A minibinder against a DUF6950 domain-containing protein

The binder covered a mixed surface on a DUF6950 domain-containing protein from Rhizobiaceae, formed by loops, neighbouring strands and the side of a helix. Hydrophobic side chains lay there among polar and charged ones. All structures and binding effects described here were computed, and none of the binders was made or assayed.

Target sequence: MAELVTAVDRLDEFLSWYGSLPWSPGSKVDCCLTLAEWAIWLSHADPAAHLRGTYDSDDGFRAIIAAYQGVVPLVASCLPSAAAPTASPRRGDIGVIGARVNPLHQFGAIHDGRGWIVRQKQGFGRMSARTLAAWTITAK

Starting binder, 72 residues: MRIKVKELLEELEGMDIDEIYERLYEKYGKKKITLEIADFIIAFVYGVPPISLPSPLPPPETVEELERLINQ

Backbone model:
Amino acid sequence: MAELVTAVDRLDEFLSWYGSLPWSPGSKVDCCLTLAEWAIWLSHADPAAHLRGTYDSDDGFRAIIAAYQGVVPLVASCLPSAAAPTASPRRGDIGVIGARVNPLHQFGAIHDGRGWIVRQKQGFGRMSARTLAAWTITAK
Amino acid sequence: MRIKVKELLEELEGMDIDEIYERLYEKYGKKKITLEIADFIIAFVYGVPPISLPSPLPPPETVEELERLINQ
Repeated sequence: MAELVTAVDRLDEFLSWYGSLPWSPGSKVDCCLTLAEWAIWLSHADPAAHLRGTYDSDDGFRAIIAAYQGVVPLVASCLPSAAAPTASPRRGDIGVIGARVNPLHQFGAIHDGRGWIVRQKQGFGRMSARTLAAWTITAK
Repeated sequence: MRIKVKELLEELEGMDIDEIYERLYEKYGKKKITLEIADFIIAFVYGVPPISLPSPLPPPETVEELERLINQ
């Protein structure tokens, strides 16, 4: 009971803090770095350290995604060892969601218990799309 | 026929991304709404950057720019 309440509080604090930051692809804030920042918030080493500073624009971000052939392979290449795949995402889980029609139209997302939210240029927003992959990150 | 983008975005609000593609193609056709243009529309619906692979079209930054692009 107390641990579930604490987990909810940690995510709410993260979303409030991270959602207030300015959009900064390749530095701190984009839809995929969101997942790395959440892992860091859960006390893991930065799983995307090698990507930071390698791009600095939306165009650069799209080039990285293209080089990995999608957001799923990109995220999968960076996962901490504490990330376990899940078929039933729940609050605090991370994922990649996307379109069937355009399979390269993919987004890093966090599950808030009701569905997927994505870091937008301003704050977070709910997005309805297919779950392409999802993982539970165990807090340290 | 000229598409009024503000009204279109309101119609699409809350739709699943795959449903948006289907609605756009059914209503306007793939010659009017290319995959790249559909991705731009979805980006405005959800307030996210377009994720389409590199393209010759510069991403529109405002509703008015998107409307000009669609109605060319």

Each mutant was built from and compared with the reference, meaning the best design up to that point, initially the starting binder. Swaps always refer to binder residues.

The first mutant was Tyr21Val + Glu22Asp, in the binder's second helix. Tyr21 had packed against target Ala99 and Val101 and hydrogen-bonded to His105, while Glu22 formed a salt bridge with target Arg100. The mutant was predicted to bind far worse, and no reliable complex emerged. Both side chains were shorter and valine had no hydroxyl, so lost reach was a plausible cause, although the two effects could not be separated.

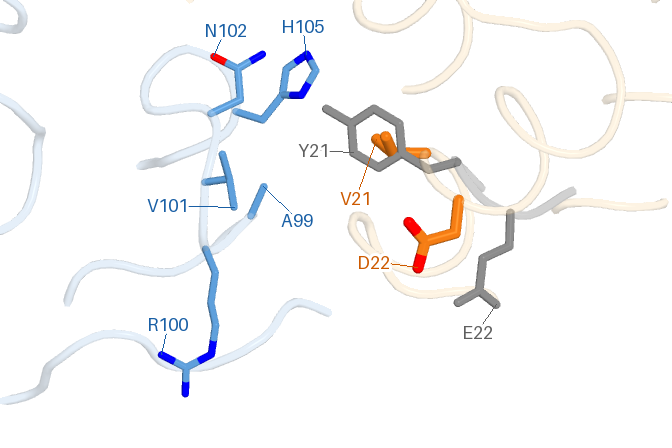
Tyr21Val + Glu22Asp near target Ala99, Arg100, Val101 and His105, with old side chains gray, new ones orange and target residues blue. The close-ups each come from a single predicted structure, whose polar contacts are dashed; the text counts only contacts that most of the models share.

Tyr25Phe + Gly47Ser altered two peripheral residues. Tyr25, in the second helix, had grazed target Val101, and Gly47, in the loop after the third helix, had brushed target Gln120 and Lys121. The predicted loss was large, with no dependable binding mode. Such light contacts did not explain it, but the tyrosine hydroxyl or glycine's backbone freedom may have supported the binder's shape.

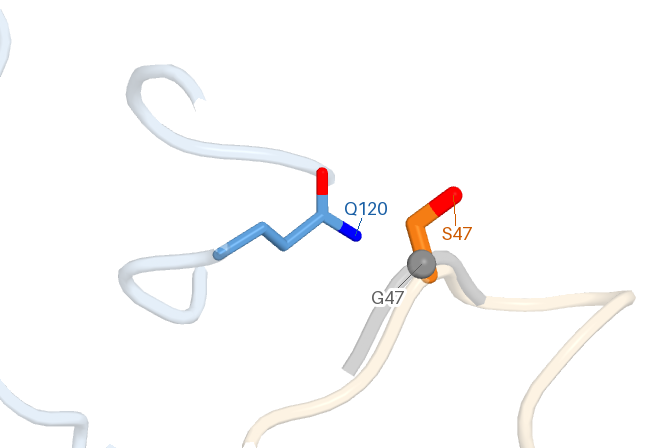
Gly47Ser beside target Gln120.

Lys4Arg + Ile51Thr combined two loop swaps. Lys4 had no persistent target contact, and Ile51 had rested on target Phe107. This mutant outperformed the reference by a wide margin in silico and replaced it. Arg4 also lacked steady contacts, whereas Thr51 packed against target Ile65 and Phe107 and hydrogen-bonded to the Gln106 backbone. Binder Leu53 and Pro59 gained contacts with target Ile65 and Arg62, respectively, while binder Pro50 lost its backbone hydrogen bond to Arg62. Threonine's pairing of a methyl and a hydroxyl probably suited this partly polar site, though the swap was not isolated.

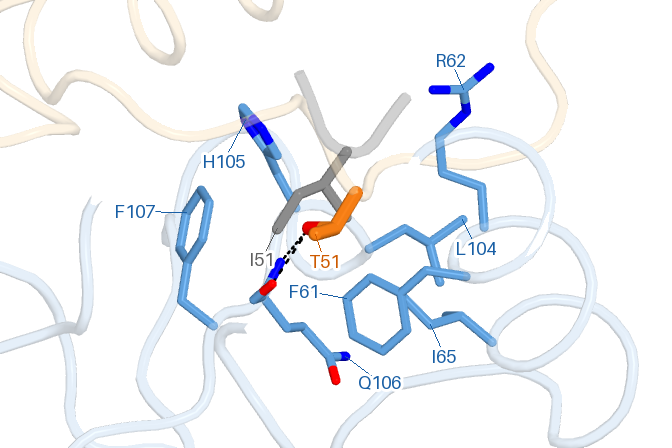
Ile51Thr among target residues including Ile65, Gln106 and Phe107.

In Tyr25Phe + Pro50Asp, the swap near target Val101 was paired with one at a loop proline that had lightly touched target Arg62 and His105. The mutant was predicted to bind far worse and could not be placed with confidence. Aspartate may have loosened the loop, but Tyr25Phe had now appeared in two large losses and was equally suspect.

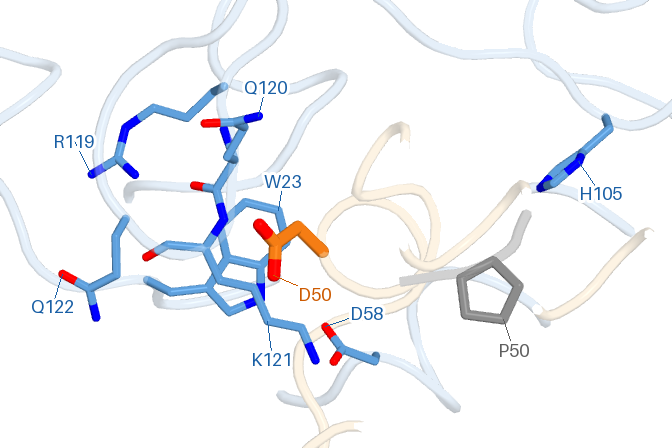
Pro50Asp, laid onto the earlier design's pose, near target Asp58, His105 and Lys121.

Asp16Val + Ile42Lys changed a loop aspartate that had touched and hydrogen-bonded to target Ser128, and a third-helix isoleucine packed against target His105. It underperformed severely in silico, leaving the binding mode uncertain. Valine could not supply the side-chain hydrogen bond, and lysine put a charge at a hydrophobic contact. Either may have been responsible.

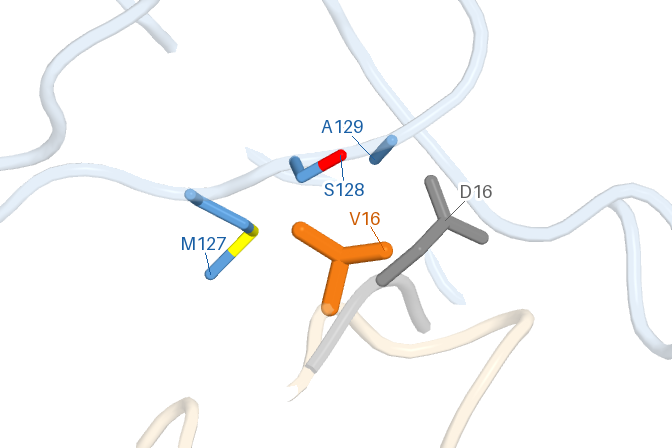
Asp16Val, laid onto the earlier design's pose, beside target Met127, Ser128 and Ala129.

Leu53Pro replaced a loop residue that had lain against Arg62, Ile65 and Ala66 on the target helix. The result was a predicted gain, and this mutant became the reference. Pro53 packed against target Leu104, and its backbone hydrogen-bonded to target Arg62. Binder Pro50 and Pro54 now packed against that arginine and binder Ser52 hydrogen-bonded to it, while Pro59 lost contact. Proline restricts backbone rotation and probably held the loop in a shape that fitted around Arg62.

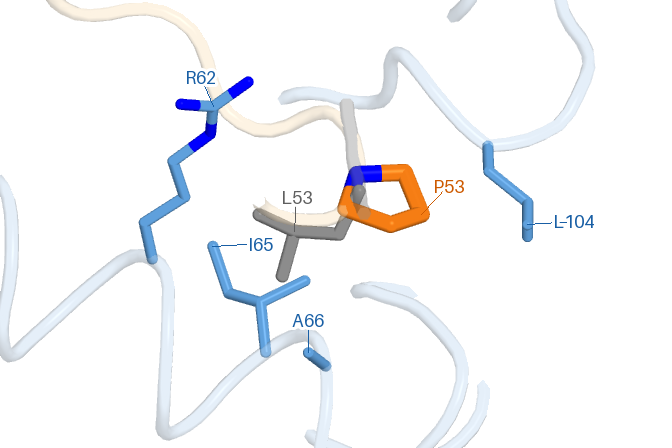
Leu53Pro with target Arg62, Ile65, Ala66 and Leu104.

Pro49Glu altered the same loop where it had met target Trp23, Asp58 and Lys121. The mutant was predicted to bind worse. Glu49 still touched Trp23 and Asp58 and formed a salt bridge with Lys121, but its negative charge sat close to that of Asp58. Binder Val48 gained contact with target Met127, whereas binder Pro50 lost its packing and Ser52 its side-chain hydrogen bond at target Arg62. Repulsion and a looser loop apparently outweighed the salt bridge.

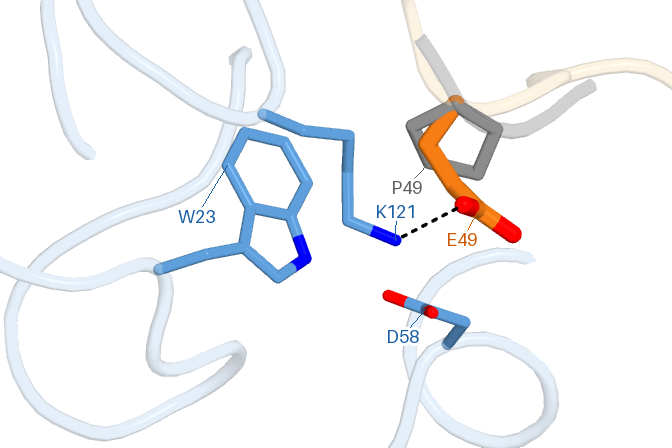
Pro49Glu among target Trp23, Asp58 and Lys121.

Asp18Lys + Leu35Ile involved the second and third helices. Asp18 had packed along target Ala99, Arg100 and Val101, hydrogen-bonding to the backbone of the latter two, and Leu35 had touched target Asn102. A large predicted loss followed, without a credible complex. Lysine cannot accept hydrogen bonds from backbone amides as aspartate can, and it brought positive charge toward Arg100. This seemed the likelier cause, though Leu35Ile may have contributed.

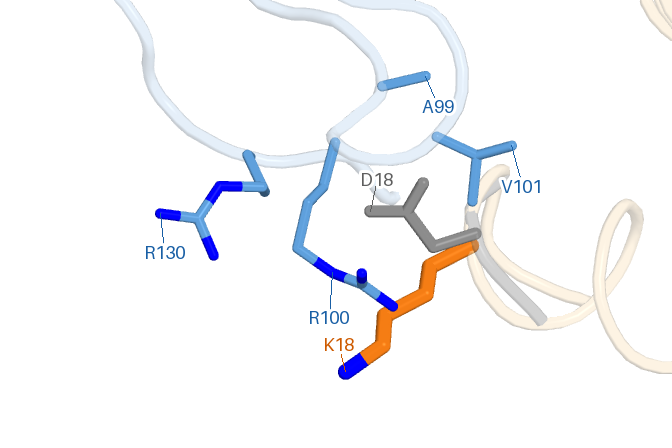
Asp18Lys, laid onto the earlier design's pose, near target Ala99, Arg100, Val101 and Arg130.

Tyr46Ile changed a third-helix residue that had packed against target Met127 and made a backbone hydrogen bond to target Gln120. The mutant fell far below the reference in silico and had no well-defined placement. The shorter, branched isoleucine probably could not reproduce tyrosine's fit, either against the target or within the binder.

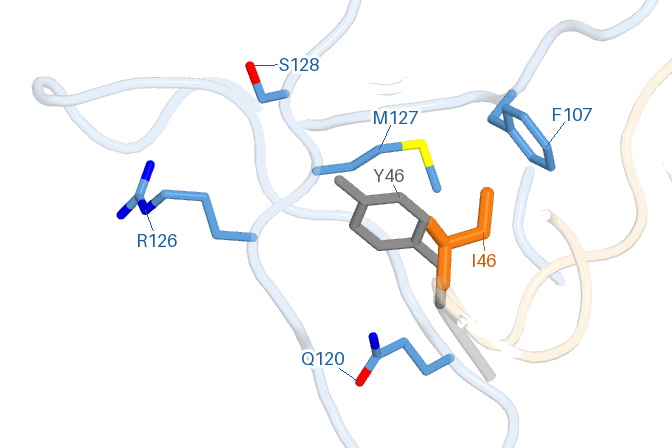
Tyr46Ile, laid onto the earlier design's pose, near target Phe107, Gln120 and Met127.

Glu22Ala + Tyr46Trp changed the salt-bridge partner of target Arg100 and the tyrosine on target Met127. It was predicted to bind far worse. Ala22 made no lasting contact, while Trp46 kept the backbone bond to target Gln120 and packed against Phe107, Met127 and Ala129. Broader packing thus did not ensure a gain. The missing salt bridge, the larger ring or both may have been costly.

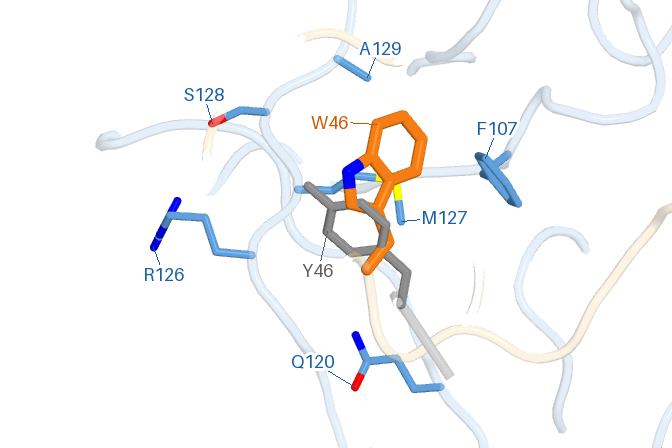
Glu22Ala + Tyr46Trp, showing Tyr46Trp near target Phe107, Gln120, Met127 and Ala129.

Asp16Leu + Ile42Gln revisited the hydrogen bond to target Ser128 and the packing against target His105. The predicted loss was large, and the complex was unresolved. Like the earlier pair at these positions, it made a polar contact hydrophobic and a hydrophobic one polar, suggesting that at least one site needed its original character.

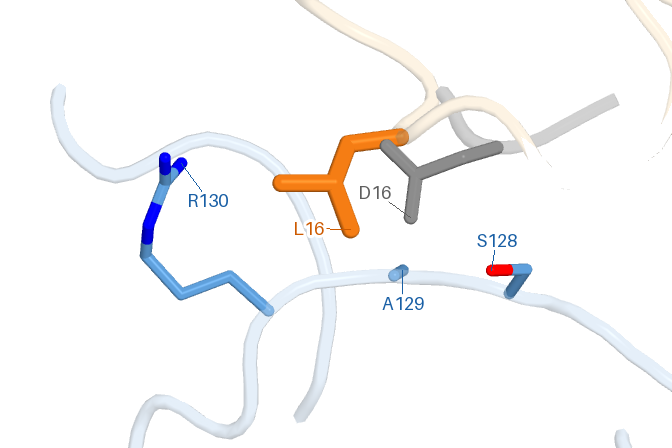
Asp16Leu beside target Ser128, Ala129 and Arg130.

Phe40Trp + Tyr46Phe altered two third-helix rings, the first at the fringe of target Arg62 and the second on target Met127. The mutant underperformed heavily in silico. Trp40 remained peripheral, and Phe46 kept the backbone bond to target Gln120 but lost the Met127 packing. Binder Val48 gained target Val118, and binder Thr51 exchanged target Phe107 for Val71 and Gln106. The Glu22 salt bridge and Pro50's packing on target Arg62 also disappeared. The binder seemed to have shifted, through added bulk, the missing hydroxyl or both.

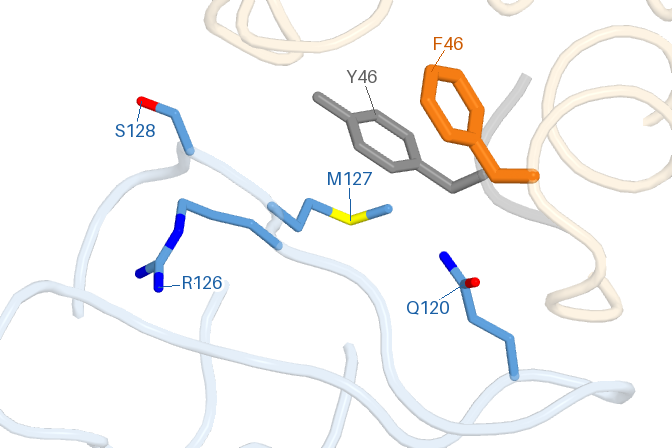
Tyr46Phe near target Gln120, Arg126, Met127 and Ser128.

Asp16Glu + Ile17Val made conservative swaps where the second helix began. Asp16 had hydrogen-bonded to target Ser128, and Ile17 had packed against target Ala99, Phe107 and Ala129 while pairing backbones with Ser128. Predicted binding was essentially unchanged, so the reference stayed. Glu16 touched Ser128 without the hydrogen bond, and Val17 traded Phe107 for Met127 but kept its other contacts. The Glu22 salt bridge was lost too, suggesting that neither it nor the Asp16 hydrogen bond was indispensable.

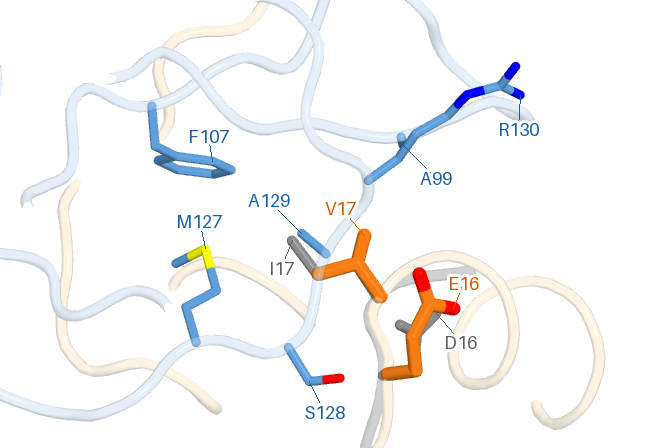
Asp16Glu + Ile17Val near target Ala99, Phe107, Met127, Ser128 and Ala129.

Asp39Tyr replaced a third-helix aspartate that had hydrogen-bonded to target Asn102 and His105 and packed against the histidine. It was predicted to bind far worse, with no trustworthy pose. A bulky ring probably could neither fit this polar site nor mimic the compact carboxylate.

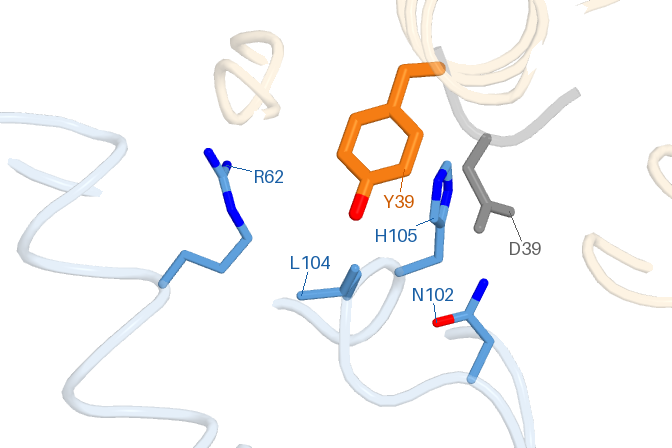
Asp39Tyr near target Arg62, Asn102, Leu104 and His105.

Val48Ala + Pro53Asn changed two interface loop residues. Val48 had packed against target Phe107 and Gln120, and Pro53 had engaged target Arg62 and Leu104. This was a large predicted loss, and the binder's position became uncertain. Reduced hydrophobic bulk and a more flexible backbone were both plausible causes.

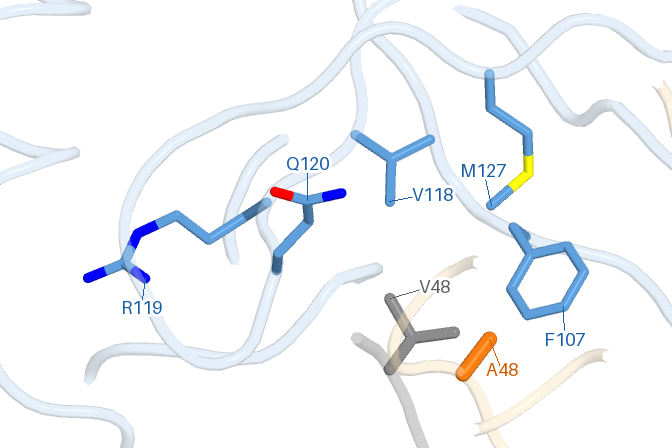
Val48Ala, laid onto the earlier design's pose, near target Phe107, Val118, Gln120 and Met127.

Glu13Lys + Glu61Lys reversed the charge of two binder loop residues without steady target contacts. The mutant outperformed the reference in silico and took its place. Neither lysine made a steady contact either, so the interface offered no explanation. Long-range electrostatics or an effect on the binder's fold may have been involved.

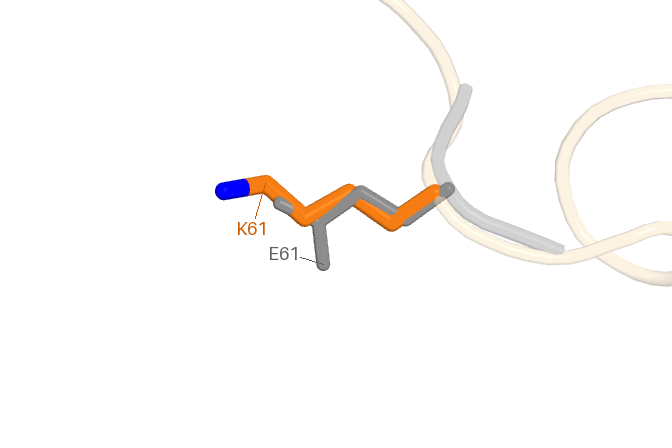
Glu61Lys, with no target residue close enough to be drawn.

Thr51Ile + Pro53Leu restored two starting residues. Thr51 had contacted target Ile65, Phe107 and the Gln106 backbone, and Pro53 had contacted target Arg62 and Leu104. The mutant was predicted to bind far worse. Ile51 retained only Ile65, and Leu53 lay against Arg62 and Ala66 without the backbone hydrogen bond. Binder Ile17 gained target Met127, but binder Asp18 lost target Val101 and binder Tyr21 lost target Asn102. The result supported the inference that threonine and proline together anchored this loop.

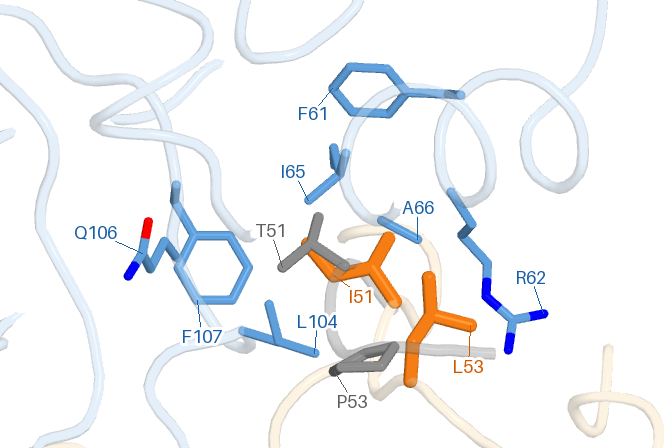
Thr51Ile + Pro53Leu near target Arg62, Ile65, Ala66, Leu104, Gln106 and Phe107.

The best design carried Lys4Arg + Glu13Lys + Ile51Thr + Leu53Pro + Glu61Lys. It was predicted to bind far better than the starting binder, with a confidently modelled interface.

Final binder: MRIRVKELLEELKGMDIDEIYERLYEKYGKKKITLEIADFIIAFVYGVPPTSPPSPLPPPKTVEELERLINQ

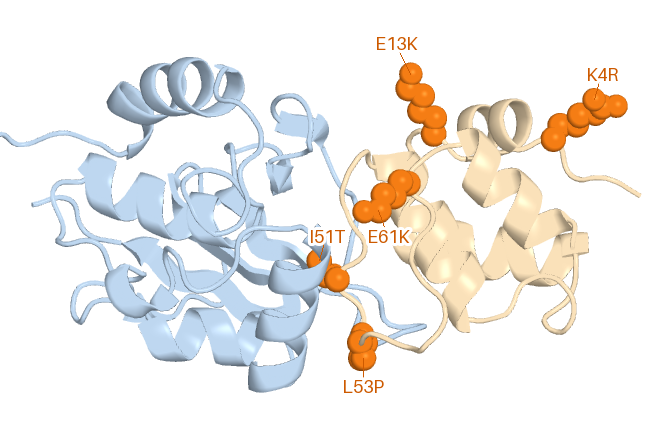
The whole final complex, with the target pale blue, the binder pale orange and side chains that differ from the start as orange spheres.

Overall, the predictions favored a proline-rich binder loop fitted around target Arg62, with Pro53 beside target Leu104 and a small hydroxyl-bearing residue, Thr51, reaching the target Gln106 backbone. Single swaps also supported keeping binder Asp39 at target Asn102 and His105, Tyr46 on target Met127, and Pro49 beside target Asp58. Paired swaps gave weaker support for an acid at binder position 18, tyrosines at 21 and 25, and hydrophobic side chains at 42 and 48. Binder positions 16 and 17 tolerated a conservative pair of swaps, and lysines at 13 and 61 were jointly favored for unclear reasons. The changes to avoid, by these predictions, were a bulky ring at 39, replacing the tyrosine at 46, an acid next to target Asp58, and large aliphatic side chains together at 51 and 53.